# A helical minibinder against a DUF1801 protein

Target, a DUF1801 domain-containing protein from a Chloroflexota bacterium: MPSRAPDESIPPEAFLTGYPPPIKALGQRLRGVVKRAVPDSIERVRPGWRLIGYDLPGRRRVFFAWVWPELEHVHLGFPHGVLMDDPKAELKGKGITKKARWLTYQPGDRIDEPQALAHVEEAVRVALIPSSLR

Starting binder, a 75-residue miniprotein: SVISDDLEDALYKYFPNFLHYVVHNPNDEELKALFDELQDTMDELEEAEDEEELDRLVDEFFRIIREYLRIKRSR

The predicted pose of the binder on its target:
């Protein structure tokens, strides 16, 4: 059961409908990547938020990923991305945030789903590290 | 979890909106540092073990949020 009042959340598809159709389509594909990697993740967006958040379930919920649409691109992001294995240096955010990192996709980009899944799996591994070490 | 529903709601409301603001203002060093403080405080809240530590961290979290809102208003 969600730990918050259900009537404060909105459907992620409804949130994405506020964006141009190519951005909505990208967002839906990235939602699918996260749910494939982590089927029991808790997916949420509320009025006033600018991104869809993903938590690991459990007594202490750990925020591990987001899907963040903009008018011309969508980010798949990771709150503790600085700790993620990233041998091809694909994550953005260095020089902007200490810990958070993200991938950026534009309409017409071919999404490398195995690459995206690998980053999501790394984000879960990092989220399971005790918070004192993150 | 010792974190209340109200604190959890505030965490997930302000973190996404604050991050959005930081990403769109990447040359604002004060704003970037403040966001990093917010995330560090959120991480400490996850490991807080007693009410005194939790109370201090909650106060720090809301201090950071108030400062973020002040900066946003002044810019």
């Amino acid at each position: 059961m969600p730990s918050r009042a259900p009537d404060e959340s909105i459907p992620p598809e409804a949130f994405l409908t506020g964006y141009p159709p190519p951005i909505k389509a990208l967002g839906q594909r990235l939602r699918g990547v996260v749910k494939r990697a982590v089927p029991d993740s808790i997916e949420r967006v509320r009025p006033g938020w600018r991104l869809i958040g993903y938590d690991l379930p459990g007594r202490r919920r750990v925020f591990f990923a987001w899907v963040w649409p903009e008018l011309e691109h969508v980010h798949l992001g990771f709150p503790h991305g600085v700790l993620m294995d990233d041998p091809k240096a694909e994550l953005k955010g260095k020089g902007i945030t200490k810990k958070a990192r993200w991938l950026t996709y534009q309409p017409g980009d071919r999404i490398d789903e195995p690459q995206a899944l690998a980053h999501v799996e790394e984000a879960v591994r990092v989220a399971l590290i005790p918070s004192s070490l993150r | 979890s010792v974190i209340s529903d109200d604190l959890e709601d505030a965490l997930y409301k302000y973190f996404p909106n604050f991050l959005h603001y930081v990403v769109h203002n990447p040359n604002d060093e004060e704003l970037k540092a403040l966001f990093d403080e917010l995330q560090d405080t959120m991480d400490e809240l996850e490991e807080a073990e007693d009410e005194e530590e939790l109370d201090r961290l909650v106060d720090e979290f809301f201090r950071i949020i108030r400062e973020y809102l002040r900066i946003k208003r002044s810019r």

The site combined aromatic strand residues (F63, W66, W68, W102) with loops rich in arginine and lysine. Binder helix 1 lay across the aromatics and the target's G48–L51 loop, while helix 2 presented acidic side chains to target K98, K99, R60 and R134. All structures and binding outcomes here came from prediction rather than experiment. Each variant was built on the best design so far, called the parent sequence.

## Along helix 1

The first edit, H24E, replaced a helix 1 histidine that hydrogen-bonded to target E70. The variant was predicted to bind more tightly than the parent sequence, and the edit was kept. E24 found no lasting partner, although binder P16 gained contact with target W68. These contacts did not readily explain the gain.

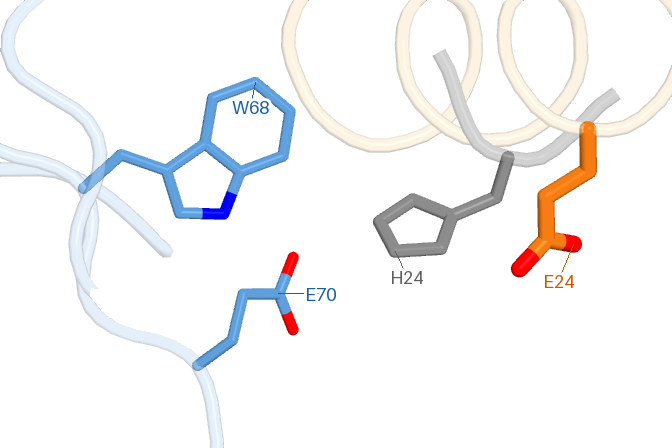
H24E beside target W68 and E70, with the old side chain gray, the new one orange and target residues blue. Only one of the repeated predictions is pictured each time, with dashes for its possible hydrogen bonds; only those that persist from model to model count as bonds in the text.

D6R and Y12W came together in helix 1. D6 had no regular target contact, whereas Y12 rested against target W49 and F63 and hydrogen-bonded to D55. Modelled binding held steady, and neither edit was retained. R6 stayed unengaged, and W12 lay against target R46, P47, L51 and F63. Its broader ring may have made up for the lost hydrogen bond.

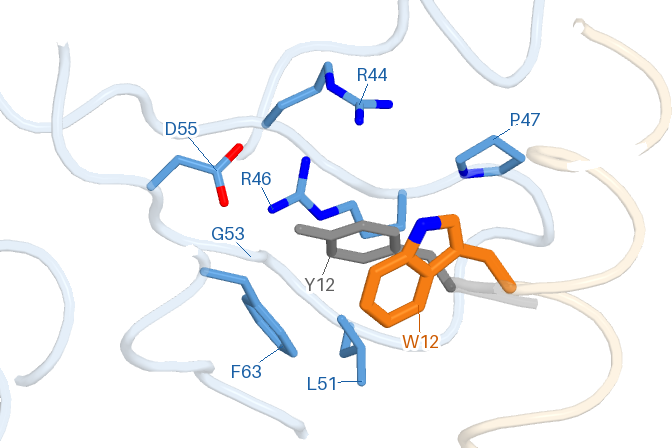
Y12W among target R46, P47, L51, D55 and F63.

D5Y and V22N altered opposite ends of helix 1, where D5 touched target A5 and V22 grazed target I96. Swapped into the parent sequence, the pair severely impaired predicted binding and was discarded. No reliable pose emerged, so neither new contacts nor each edit's share of the loss could be read.

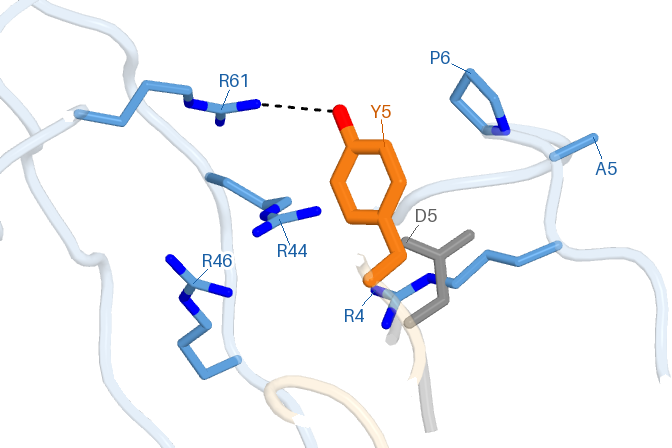
D5Y near target R4, A5, R44 and R46.

## The polar face of helix 2

Q39K and D40E changed neighbors in helix 2. Q39 had hydrogen-bonded to the backbone of target P79 and leaned on K99, while D40 formed salt bridges with K98 and K99. The pair produced far looser computed binding and was dropped. The binder's placement was uncertain. A lysine beside target K99 might have been repelled, or the longer glutamate might have fitted poorly, but the edits were never separated.

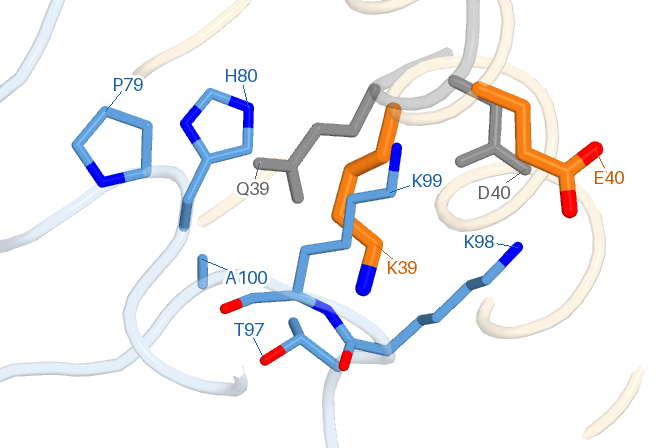
Q39K and D40E, laid onto the parent's pose, near target P79, K98 and K99.

E47M removed a helix 2 carboxylate that paired with target R60 and touched S131. This variant was expected to bind less tightly than the parent sequence, so E47 stayed. Methionine lay against target S131 and S132, and binder L19 lost contact with W102. A neutral side chain probably suited this basic, polar edge less well than an acid.

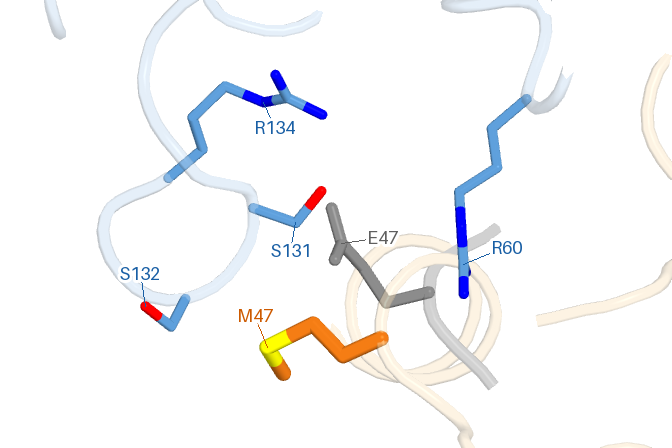
E47M near target R60, S131, S132 and R134.

## Helix 1 from the tip to the aromatic patch

D5Y was then tried alone, again replacing the aspartate next to target A5. Binding dropped sharply in the model, and the edit was rejected. Y5 settled against target R44 and R61, and binder Y12 lost its hydrogen bond to D55. In this background, the ring may have disturbed the seating of the helix.

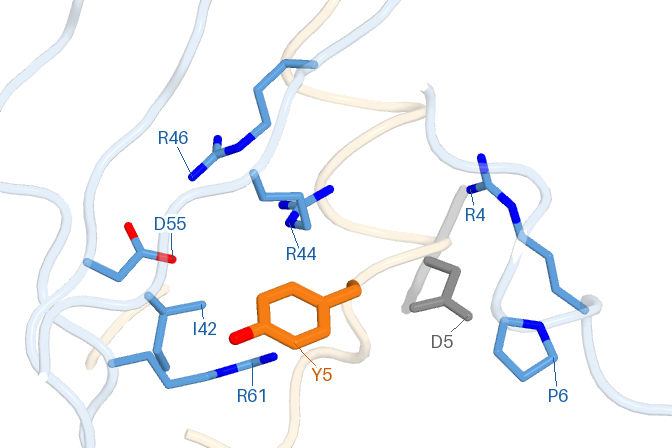
D5Y near target R4, R44, D55 and R61.

K13Y and P16V sat a turn apart in helix 1. K13 had only brushed target G48, and P16 had touched L51 and W68. Together they boosted predicted binding, and both entered the parent sequence. Y13 covered target G48 and W49, while V16 nestled among W49, L51 and F63. Binder N17 and H20 gained hydrogen bonds to the backbone of the same loop, although F15 lost contact with target W66 and L19 with W102. Better nonpolar contact and the removal of a helix-straining proline were both plausible causes, and neither edit could be credited alone.

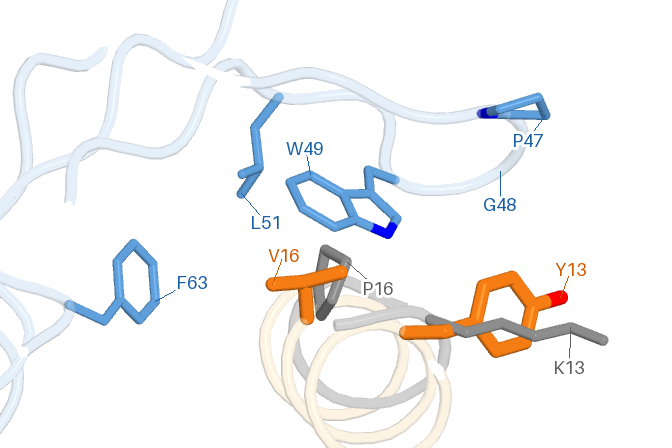
K13Y and P16V near target G48, W49, L51 and F63, with the earlier binder laid onto the variant's pose.

H20R was combined with I71L, at a helix 3 position with no lasting target contact. H20 had hydrogen-bonded to the backbone of target W49 and R50 and to the R50 side chain, and rested against R50 and W68. Computed binding was equivalent, and the parent sequence stood. R20 kept the backbone bonds and the packing but brought positive charge close to R50. L71 remained unengaged.

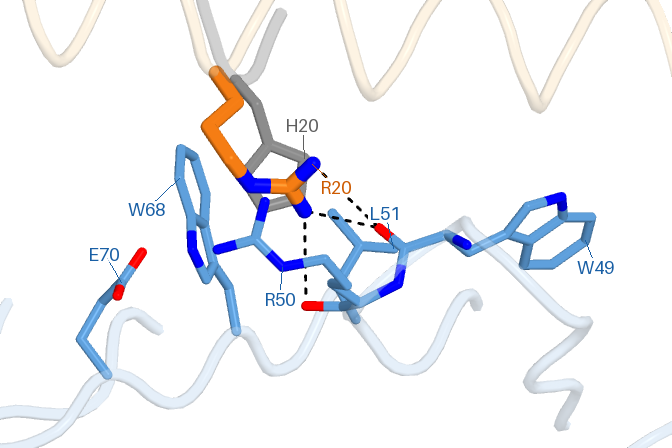
H20R beside target W49, R50 and W68.

H20R alone replaced the same loop-binding histidine. The variant was predicted to bind about as tightly as the parent sequence and was not adopted. Arginine again reached the backbone of target W49 and R50, suggesting that those bonds mattered more than which side chain donated them.

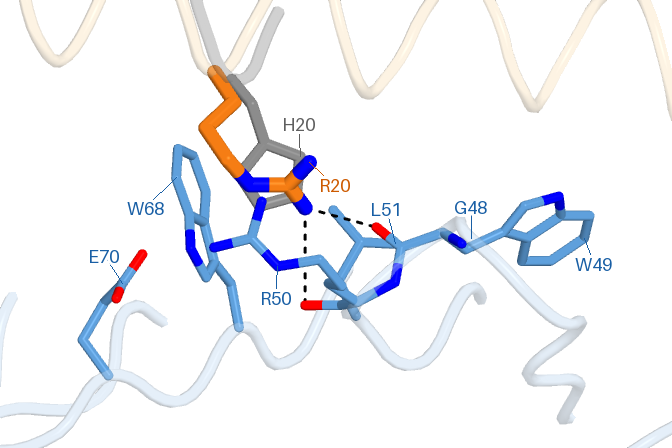
H20R against the target's G48–L51 loop and W68.

D5Y was next paired with H20R. In the current parent sequence, D5 formed a salt bridge with target R4, and H20 still held the loop. Modelled binding stayed level, and neither edit was kept. Y5 had no persistent partner, while R20 made its earlier contacts.

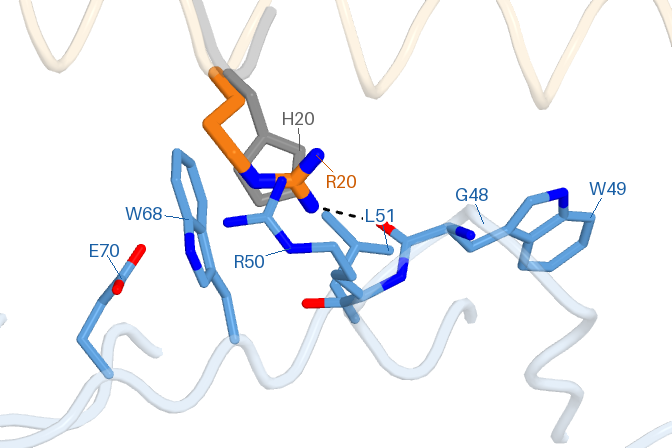
H20R, from the variant with D5Y, near target W49, R50 and W68.

Swapped in by itself, D5Y gave up that salt bridge to R4. It did not appreciably alter predicted binding and was set aside. Y5 only skimmed target R4 and R61, and binder Y12 kept its bond to D55. The edit that had been costly before K13Y and P16V was thus tolerated after them, perhaps because the helix was now more firmly seated.

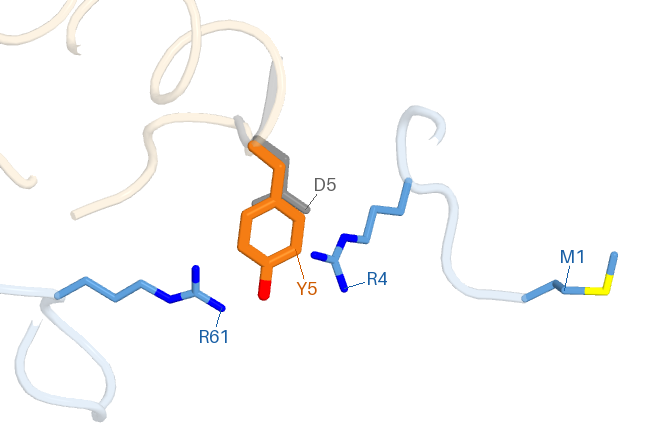
D5Y near target M1, R4 and R61.

## Both helices and the flanking loops

F35M replaced the helix 2 ring that rested on target T97. It produced much looser computed binding and was rejected. M35 made no sustained target contact, the pose shifted, and binder D9 lost its salt bridge to R44 and its packing against R46. The rigid ring probably positioned the binder in a way that flexible methionine could not.

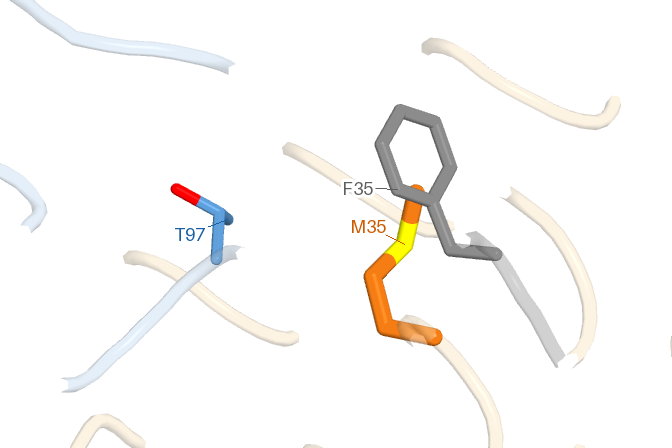
F35M beside target T97.

H20R was joined by Q39H, changing both the histidine at target W49 and R50 and the glutamine at P79 and K99. The variant was expected to bind about as tightly as the parent sequence, which was retained. R20 behaved as before. H39 lay against P79 and K99 without the backbone hydrogen bond, so packing may have substituted for it.

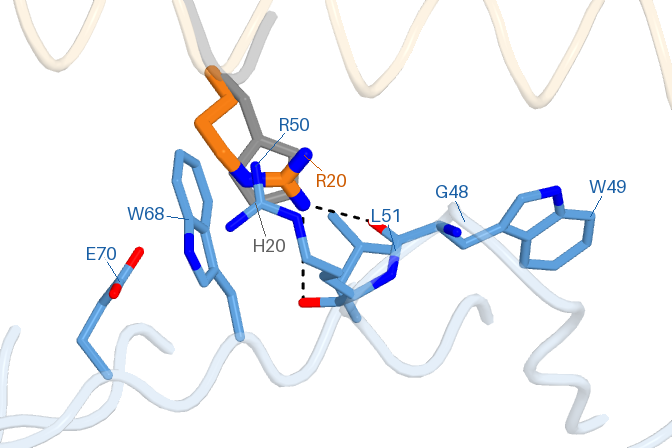
H20R, from the variant with Q39H, near target W49, R50 and W68.

Q39H was tried alone at the glutamine bonded to target P79. Binding held steady in the model, and Q39 stayed. This time histidine kept the backbone bond while touching P79 and K99, apparently serving as a similar polar, largely neutral partner.

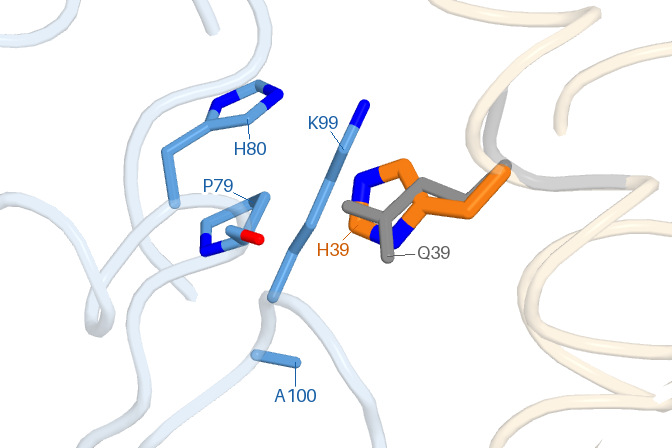
Q39H among target P79, H80, K99 and A100.

H20R was then combined with L38A, which shortened a helix 2 leucine with no regular target contact. Replacing this leucine and the loop-binding histidine left predicted binding essentially unchanged, and neither edit was kept. R20 held the loop backbone and A38 found no partner, consistent with position 38 contributing little directly.

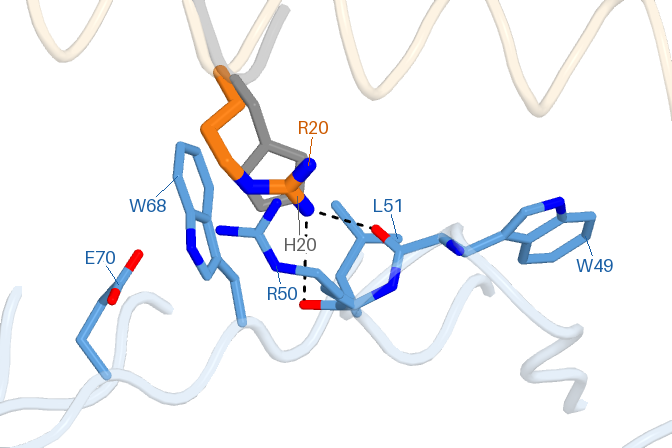
H20R, from the variant with L38A, beside target W49, R50 and W68.

L38A and Q39H changed that unengaged leucine and the adjacent glutamine at target P79 and K99. They produced equivalent computed binding and were not carried forward. A38 stayed clear of the target, and H39 touched P79 and K99 without a hydrogen bond, again suggesting that the bond was dispensable.

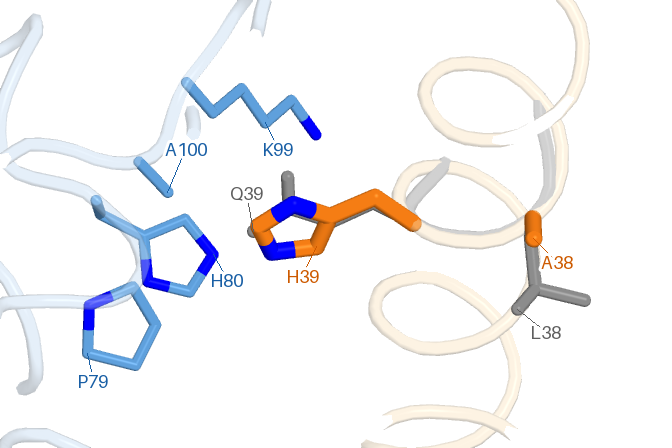
L38A and Q39H near target P79, H80 and K99.

Y12K replaced the helix 1 tyrosine that touched target W49 and F63 and hydrogen-bonded to D55. The variant was predicted to bind about as tightly as the parent sequence, so Y12 remained. Lysine kept contact with both rings and formed a salt bridge with D55, a benefit possibly offset by the nearby positive charge of R44.

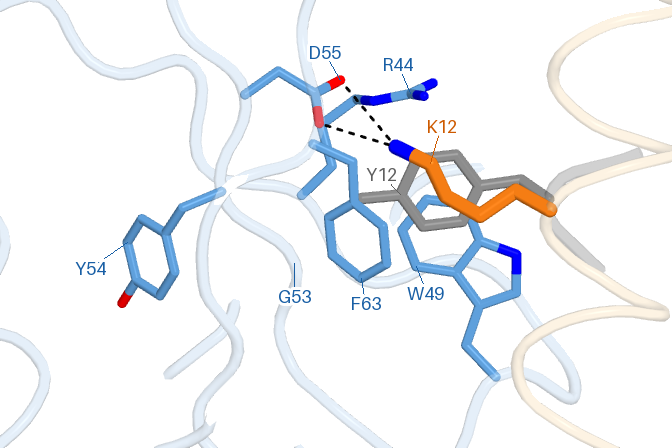
Y12K among target R44, W49, D55 and F63.

## The assembled interface

The best design carried K13Y, P16V and H24E. It was predicted to bind far better than the starting binder, with a confidently modelled interface in which E24 paired with target R50 while remaining near the like-charged E70.

Final binder: SVISDDLEDALYYYFVNFLHYVVENPNDEELKALFDELQDTMDELEEAEDEEELDRLVDEFFRIIREYLRIKRSR

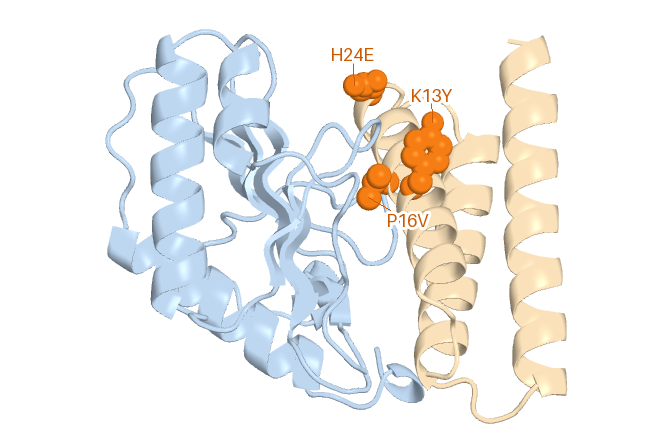
The final complex, with the target pale blue, the binder pale orange and side chains changed from the start as orange spheres.

The predictions favored a nonpolar helix 1 face, with Y13, F15, V16, L19 and V23 covering target W49, L51, F63, W66, W68 and W102. Position 12 accepted tyrosine, tryptophan or lysine, and position 20 accepted histidine or arginine as a donor to the loop backbone. In helix 2, they favored phenylalanine at 35 against target T97, and glutamine or histidine at 39.

Around this core, the preferred design met the target's basic residues with acids at binder positions 5, 9, 24, 40, 43 and 46, and held target S131 with E47, though several of these were never varied alone. The predictions argued against methionine at 35 or 47, the Q39K and D40E pair, and tyrosine at 5 in a binder lacking Y13 and V16.